# Nanobody design against ribosomal protein bS20

The target is small ribosomal subunit protein bS20 from Clostridia.

Target sequence: MPNIKSAKKRVRQTEKRTLHNNRLKTQMRYTVKKFNEALNSSDSENIKECFSNAVKVIDKAVSKGIIHKNTAARKKSSLHRKLTEANTSAS

Starting nanobody, numbered sequentially along the chain: QVQLQESGGGLVQAGGSLRLSCAASGNIRSIIVTGWYRQAPGKEREFVASIFSDGATNYADSVKGRFTISRDNAKNTVYLQMNSLKPEDTAVYYCAVLDLGAKGIYGGYSYWGQGTQVTVSS

Predicted complex (target, then binder):
């Protein structure tokens, strides 16, 4: 009979990791949403702050293994493109 | 604040190589992305490549496989290695940085370099 105590510990750790990962995914969506909302304003300092927050959470998601580095690179590039396009139009 | 010094431009024959440098000095701790742009006479400035502080890179389709952006953190310098150069790569090349500590933003960046001319002859 396998070690039931070991199996229970493994299940508990997996559940905790899953909840943490879901929280980070939600935070990533939230910071991207805030950035996109900030783009509708003329407040360039707030837009830059929201961009920075989104980048930070995306980078954290890579370090936790939630998204691949290539996926993160595409997301950051897309966000920065929106920043450059919005700022260019405003000038 | 932050000063940018571009170098490495010049005249080269088609098929040749150049390496551009963008050296940053001053209060650089808040720089999160550095980009390279180029502008040919009579055309709009266009994106070439960018690198984030964590090393993530992006390239315009027209330069993928020929150009490589990289960073030397010890020297606070970003490089653009340009291989297999073509006459259509002829332009003034600009570097730019997004610095969270700086006030203002233009074209998605805080500071822009003065540009360095790259000329590729047939």
């Amino acid at each position: 009979m396998p070690n039931i105590k070991s199996a229970k510990k493994r299940v508990r750790q997996t559940e905790k990791r899953t909840l943490h990962n879901n929280r980070l995914k939600t935070q990533m969506r939230y910071t991207v949403k805030k950035f996109n909302e900030a783009l509708n304003s003329s407040d360039s300092e707030n837009i830059k702050e929201c961009f920075s927050n989104a980048v930070k959470v995306i980078d954290k998601a890579v370090s936790k293994g939630i998204i691949h580095k290539n996926t993160a690179a595409r997301k950051k590039s897309s966000l920065h493109r929106k920043l450059t396009e919005a700022n260019t139009s405003a000038s | 604040q932050v000063q940018l010094q571009e170098s490495g431009g010049g005249l080269v024959q088609a098929g040749g190589s150049l390496r551009l440098s963008c050296a940053a000095s001053g209060n650089i701790r808040s720089i999160i992305v550095t980009g390279w742009y180029r502008q040919a006479p009579g055309k709009e400035r266009e994106f070439v490549a960018s690198i984030f502080s964590d090393g993530a890179t992006n390239y315009a389709d027209s330069v993928k496989g020929r150009f490589t952006i990289s960073r030397d953190n010890a020297k606070n310098t970003v490089y653009l290695q340009m291989n297999s150069l073509k006459p259509e790569d002829t332009a003034v090349y600009y570097c730019a940085v997004l610095d969270l500590g700086a006030k203002g933003i233009y074209g998605g960046y805080s500071y822009w370099g003065q540009g360095t001319q790259v000329t590729v002859s047939s």

All structures and binding outcomes here were computed, and none were measured.

## 1. G107F and G108D

The first round replaced two CDR3 glycines whose backbones formed hydrogen bonds with the target, Gly107 with Asn87 and Gly108 with His80. The variant ranked far worse than the starting design, which remained the baseline. It could not be placed reliably on the target. Adding side chains may have crowded the loop, though either substitution could have been responsible.

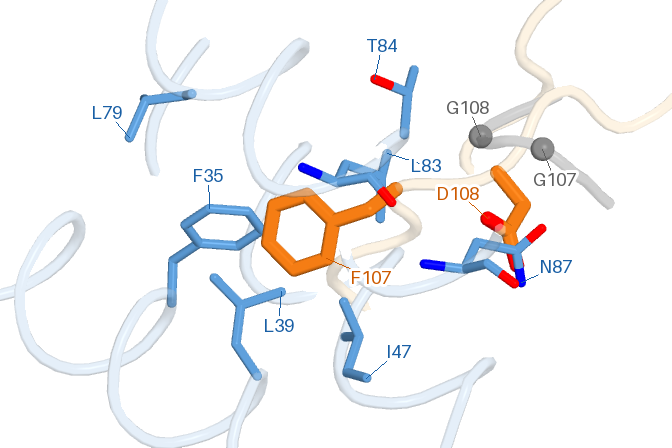
G107F and G108D laid onto the baseline pose near target Leu83, Thr84 and Asn87, with old side chains gray, new ones orange and target residues blue. In every panel, a dashed line is a polar contact in that particular model; the description keeps to bonds found in a majority of the models.

## 2. Y109L

The binder's Tyr109, in CDR3, rested against target His80. With leucine there, the design ranked far worse and had no dependable binding pose. A flat aromatic ring probably suits the histidine in a way that a shorter, branched side chain cannot.

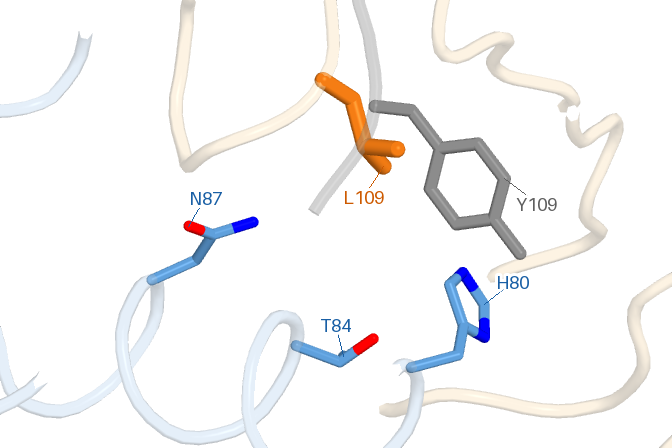
Y109L with target His80, Thr84 and Asn87.

## 3. F52E and G107T

In CDR2, Phe52 lay against target Phe51 and Lys76, while Gly107 held the backbone bond to Asn87. Replacing both ranked far worse and left the pose uncertain. Glutamate might pair with a lysine, but it is a poor neighbour for a phenylalanine ring. That mismatch is plausible, although the threonine may also have contributed.

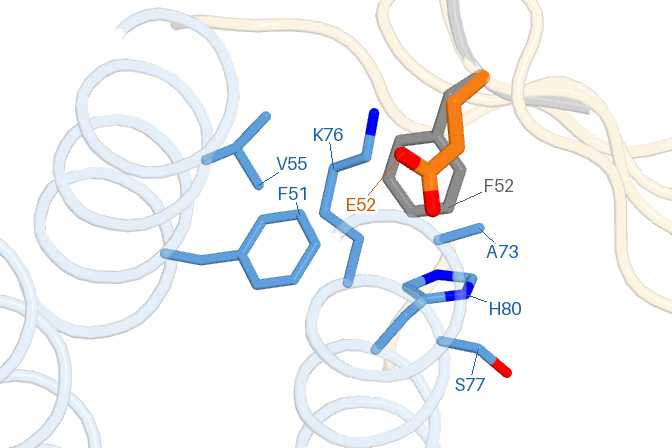
F52E laid onto the baseline pose near target Phe51, Val55 and Lys76.

## 4. I105R and G107Y

This round changed Ile105, a CDR3 residue touching target Ser44 and Leu83, together with Gly107, the partner of Asn87. The result ranked far worse, and no credible complex emerged. Arginine may have brought unwelcome charge beside Leu83, or the tyrosine may have been hard to accommodate.

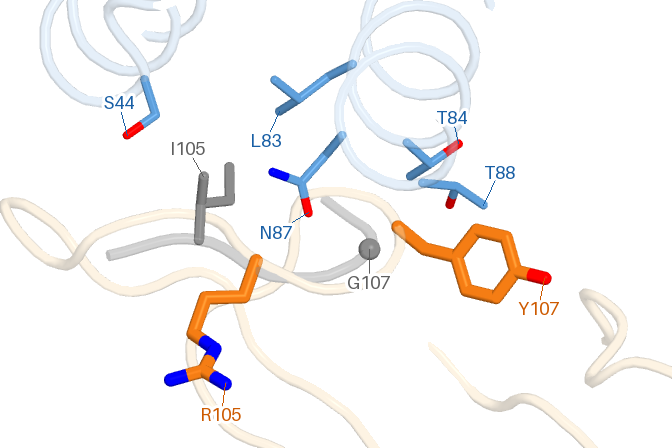
I105R and G107Y laid onto the baseline pose near target Ser44, Leu83 and Asn87.

## 5. D54N and G107T

Asp54 in CDR2 formed a salt bridge with target Lys76 but also sat near the like charge of target Asp59. It was replaced along with Gly107, whose backbone bonded to Asn87. The pair ranked far worse, without a trustworthy pose. Asparagine would give up the salt bridge along with the repulsion, and threonine could restrict the CDR3 backbone. Their effects could not be separated.

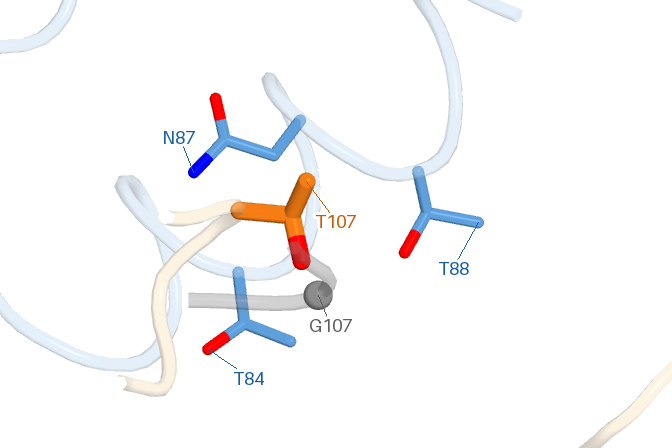
G107T with target Thr84, Asn87 and Thr88.

## 6. F52T and D54S

Both substitutions fell in CDR2, where Phe52 touched target Phe51 and Lys76, and Asp54 paired with that same lysine. This design ranked far worse and its placement was unresolved. Removing the ring and the charge together may have left the loop too little to hold around Lys76.

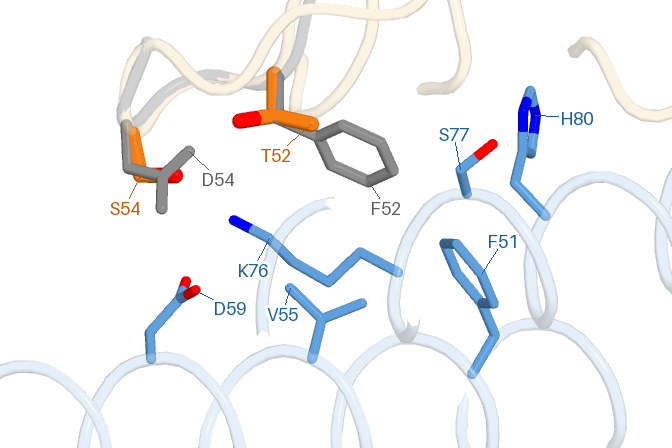
F52T and D54S laid onto the baseline pose near target Phe51, Asp59 and Lys76.

## 7. L98T and G107L

Leu98 in CDR3 sat against target Lys48 and Phe51, and Gly107 again supplied the bond to Asn87. The double substitution ranked far worse, so the starting design was still the baseline. No reliable pose was found. Smaller, more polar threonine would probably cover Phe51 less well, though the leucine at 107 could equally have mattered.

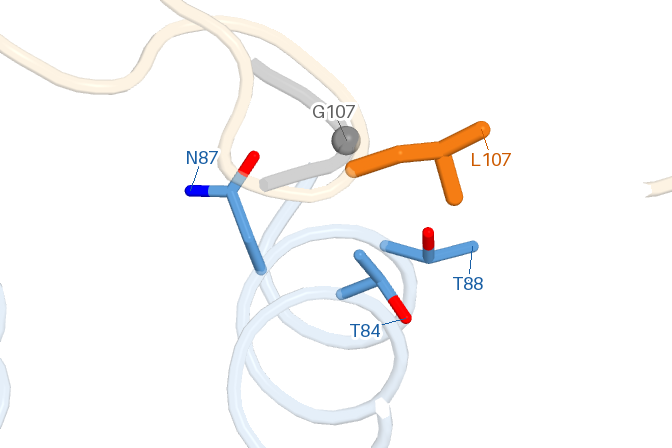
G107L laid onto the baseline pose near target Thr84, Asn87 and Thr88.

## 8. V33I and N58S

Val33 in CDR1 touched target His80, and Asn58 in CDR2 lay against target Ser77 and hydrogen-bonded to it. The variant ranked better and became the baseline.

Ile33 kept the His80 contact and also reached Phe51, while Ser58 preserved the hydrogen bond with a smaller side chain. Extra nonpolar contact is a reasonable explanation, but neither substitution was tested alone.

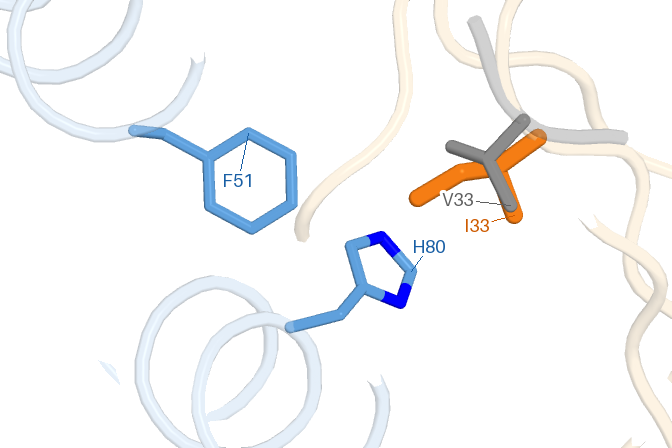
V33I with target Phe51 and His80.

## 9. A56D

Ala56 in CDR2 made a small nonpolar contact with target Ala73. Aspartate ranked far worse, with no convincing pose, and was dropped. Despite the target lysines nearby, a second acid so close to the binder's Asp54 and the target's Asp59 may have concentrated too much negative charge.

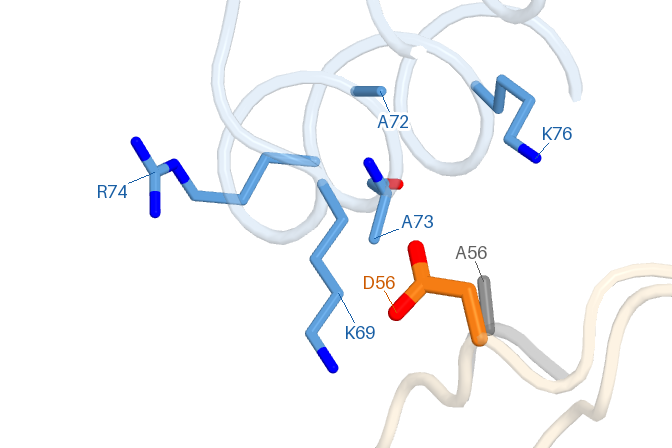
A56D laid onto the baseline pose near target Lys69, Ala73 and Lys76.

## 10. A56P

The same alanine, facing target Ala73, was next changed to proline. The ranking was essentially unchanged, and the baseline kept Ala56. Proline also rested on Ala73, suggesting that the loop tolerated its rigid ring but gained nothing from it.

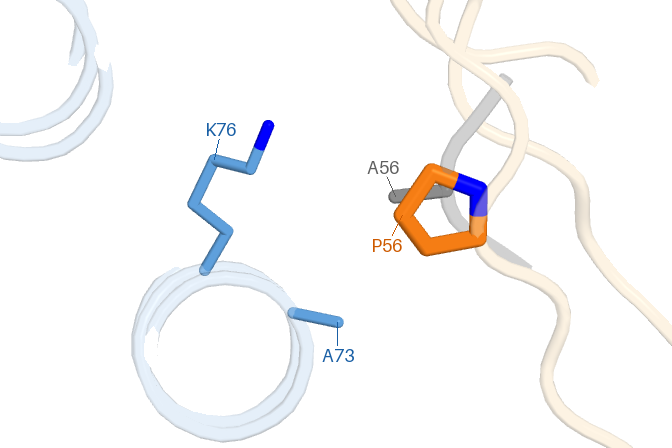
A56P with target Ala73 and Lys76.

## 11. K103H and G108M

In CDR3, Lys103 only grazed target Glu45 and Lys48, whereas Gly108 made its backbone bond to His80. Changing the two ranked far worse and gave no settled pose. Methionine may have lacked room where the backbone approaches the target helix, although losing the lysine's charge could also have played a part.

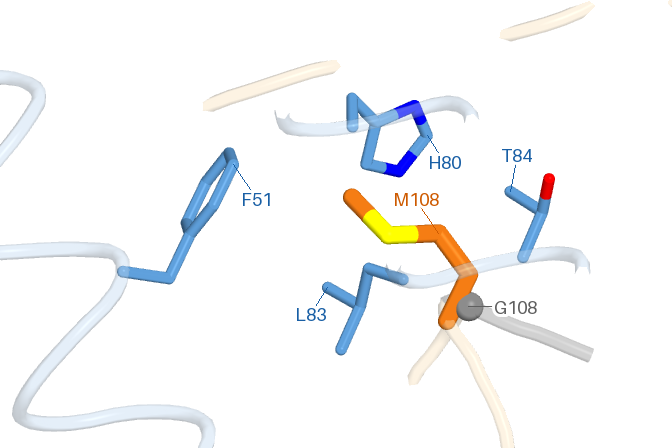
G108M laid onto the baseline pose near target His80, Leu83 and Thr84.

## 12. G107K

In the current baseline, Gly107 made only glancing contact with target Thr84 and Thr88. Lysine at this position ranked better and was carried forward.

Lys107 itself just brushed Thr84, but contacts shifted elsewhere. The binder's Ile32 gained contact with target Ser52, Phe52 with target Phe51, and Leu98 with target Lys48, while Ile33 lost Phe51. The benefit may have come from this resettling, since the lysine's own contacts did not explain it. Glycine was evidently not essential here, though the earlier replacements had all been paired with other substitutions on the starting design.

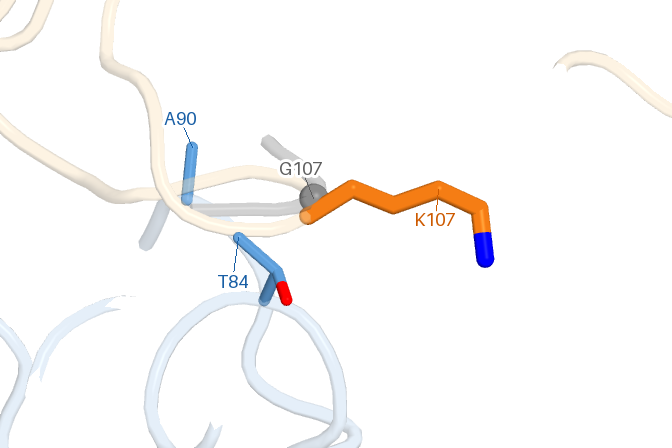
G107K with target Thr84 and Ala90.

## 13. G104W and Y109Q

Gly104 in CDR3 lightly touched target Ser44 and Glu45, and Tyr109 lay on His80. Their joint replacement ranked far worse, leaving no reliable model of the complex. Loss of the aromatic ring at 109 would be consistent with round 2, but bulky tryptophan may also have displaced the loop.

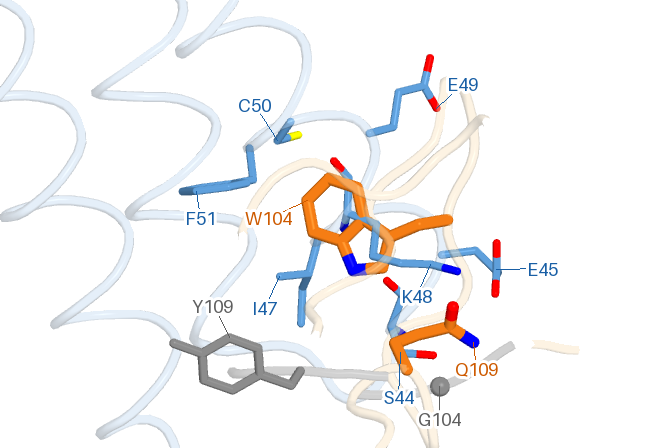
G104W and Y109Q laid onto the baseline pose near target Ser44, Glu45, Lys48 and Phe51.

## 14. D54S and A56D

Asp54 still paired with target Lys76 near Asp59, and Ala56 still touched Ala73. Substituting both ranked better, giving a new baseline.

Ser54 hydrogen-bonded to Lys76. Asp56 lay against Lys69, Ala73 and Lys76 and formed salt bridges with both lysines, although it too was near Asp59. Since A56D had fared badly with Asp54 present, the loop seemed to prefer a single acid, placed where it could reach both lysines. The baseline had also gained Lys107 since round 9, so the comparison was not exact. The result further suggested that F52T was the likelier problem in round 6.

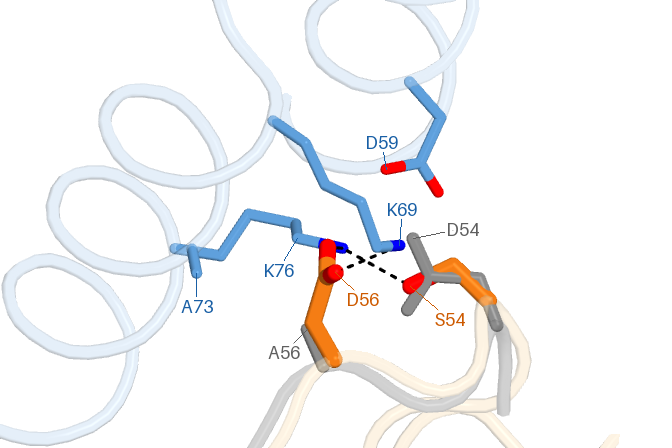
D54S and A56D with target Asp59, Lys69, Ala73 and Lys76.

## 15. G108L

Gly108, with its backbone bond to target His80, was now replaced on its own. The leucine variant ranked far worse and could not be positioned with confidence. Aspartate and methionine had also appeared in poorly ranked designs, so this spot probably leaves little room for a side chain or needs a backbone shape that favors glycine.

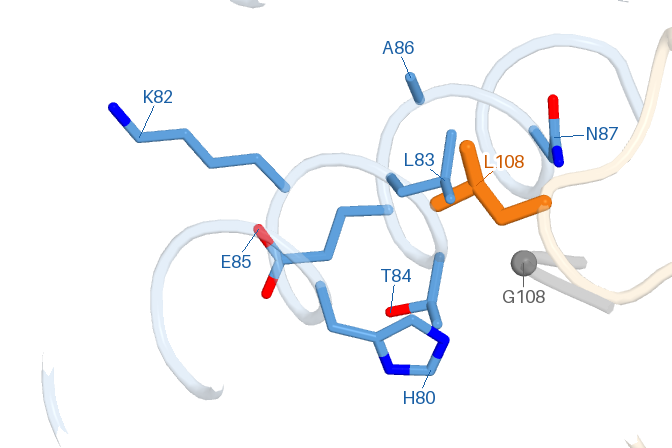
G108L laid onto the baseline pose near target His80, Leu83 and Thr84.

## 16. S58A

By this stage, the binder's Ser58 made only slight contact with target Ser77. Alanine ranked about level with the baseline, and serine was retained. Ala58 touched Ser77 just as lightly, suggesting that the hydroxyl contributed little in this design.

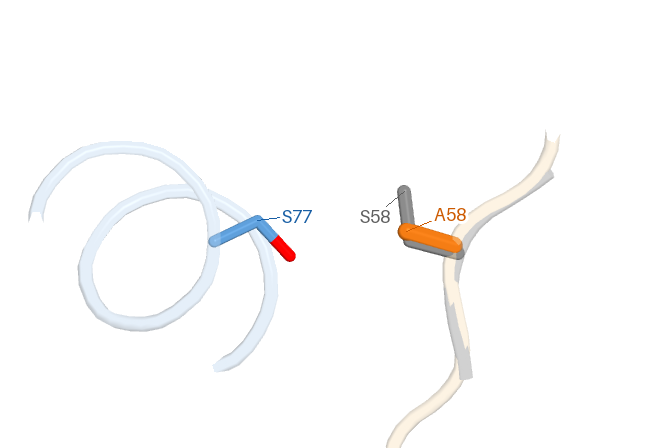
S58A with target Ser77.

## The final design

The best design came from round 14 and carried V33I, D54S, A56D, N58S and G107K. It ranked far better than the start, with a confidently predicted interface.

Final sequence: QVQLQESGGGLVQAGGSLRLSCAASGNIRSIIITGWYRQAPGKEREFVASIFSSGDTSYADSVKGRFTISRDNAKNTVYLQMNSLKPEDTAVYYCAVLDLGAKGIYKGYSYWGQGTQVTVSS

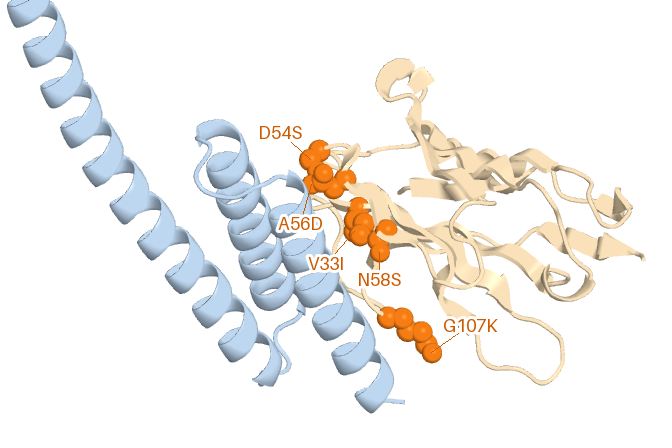
The final complex, with the target pale blue, the binder pale orange and side chains that differ from the start as orange spheres.

## What the predictions favor

The predictions favor nonpolar side chains around target Phe51, supplied by the binder's Ile32, Phe52 and Leu98. Ile105 adds contact with target Lys48 and Leu83, while Ile33 and Tyr109 cover His80. An aromatic ring at 109 has direct support. Polar replacements at 52, 98 and 105 also look best avoided, but were tested only in pairs.

CDR3 is modelled close against the target helices, with backbone hydrogen bonds from Leu100 and Ala102 to Lys48, Gly104 to Glu45, and Gly108 to His80. The predictions favor keeping glycine at 108 and, less certainly, avoiding bulk at 104. Lysine is favored at 107 despite making little direct contact.

Opposite target Lys69 and Lys76, the preferred arrangement is aspartate at binder position 56 with a small, neutral hydrogen-bonding residue at 54. Acids at both positions are disfavored, probably because they repel each other and target Asp59. Position 58 accepts serine or alanine about equally.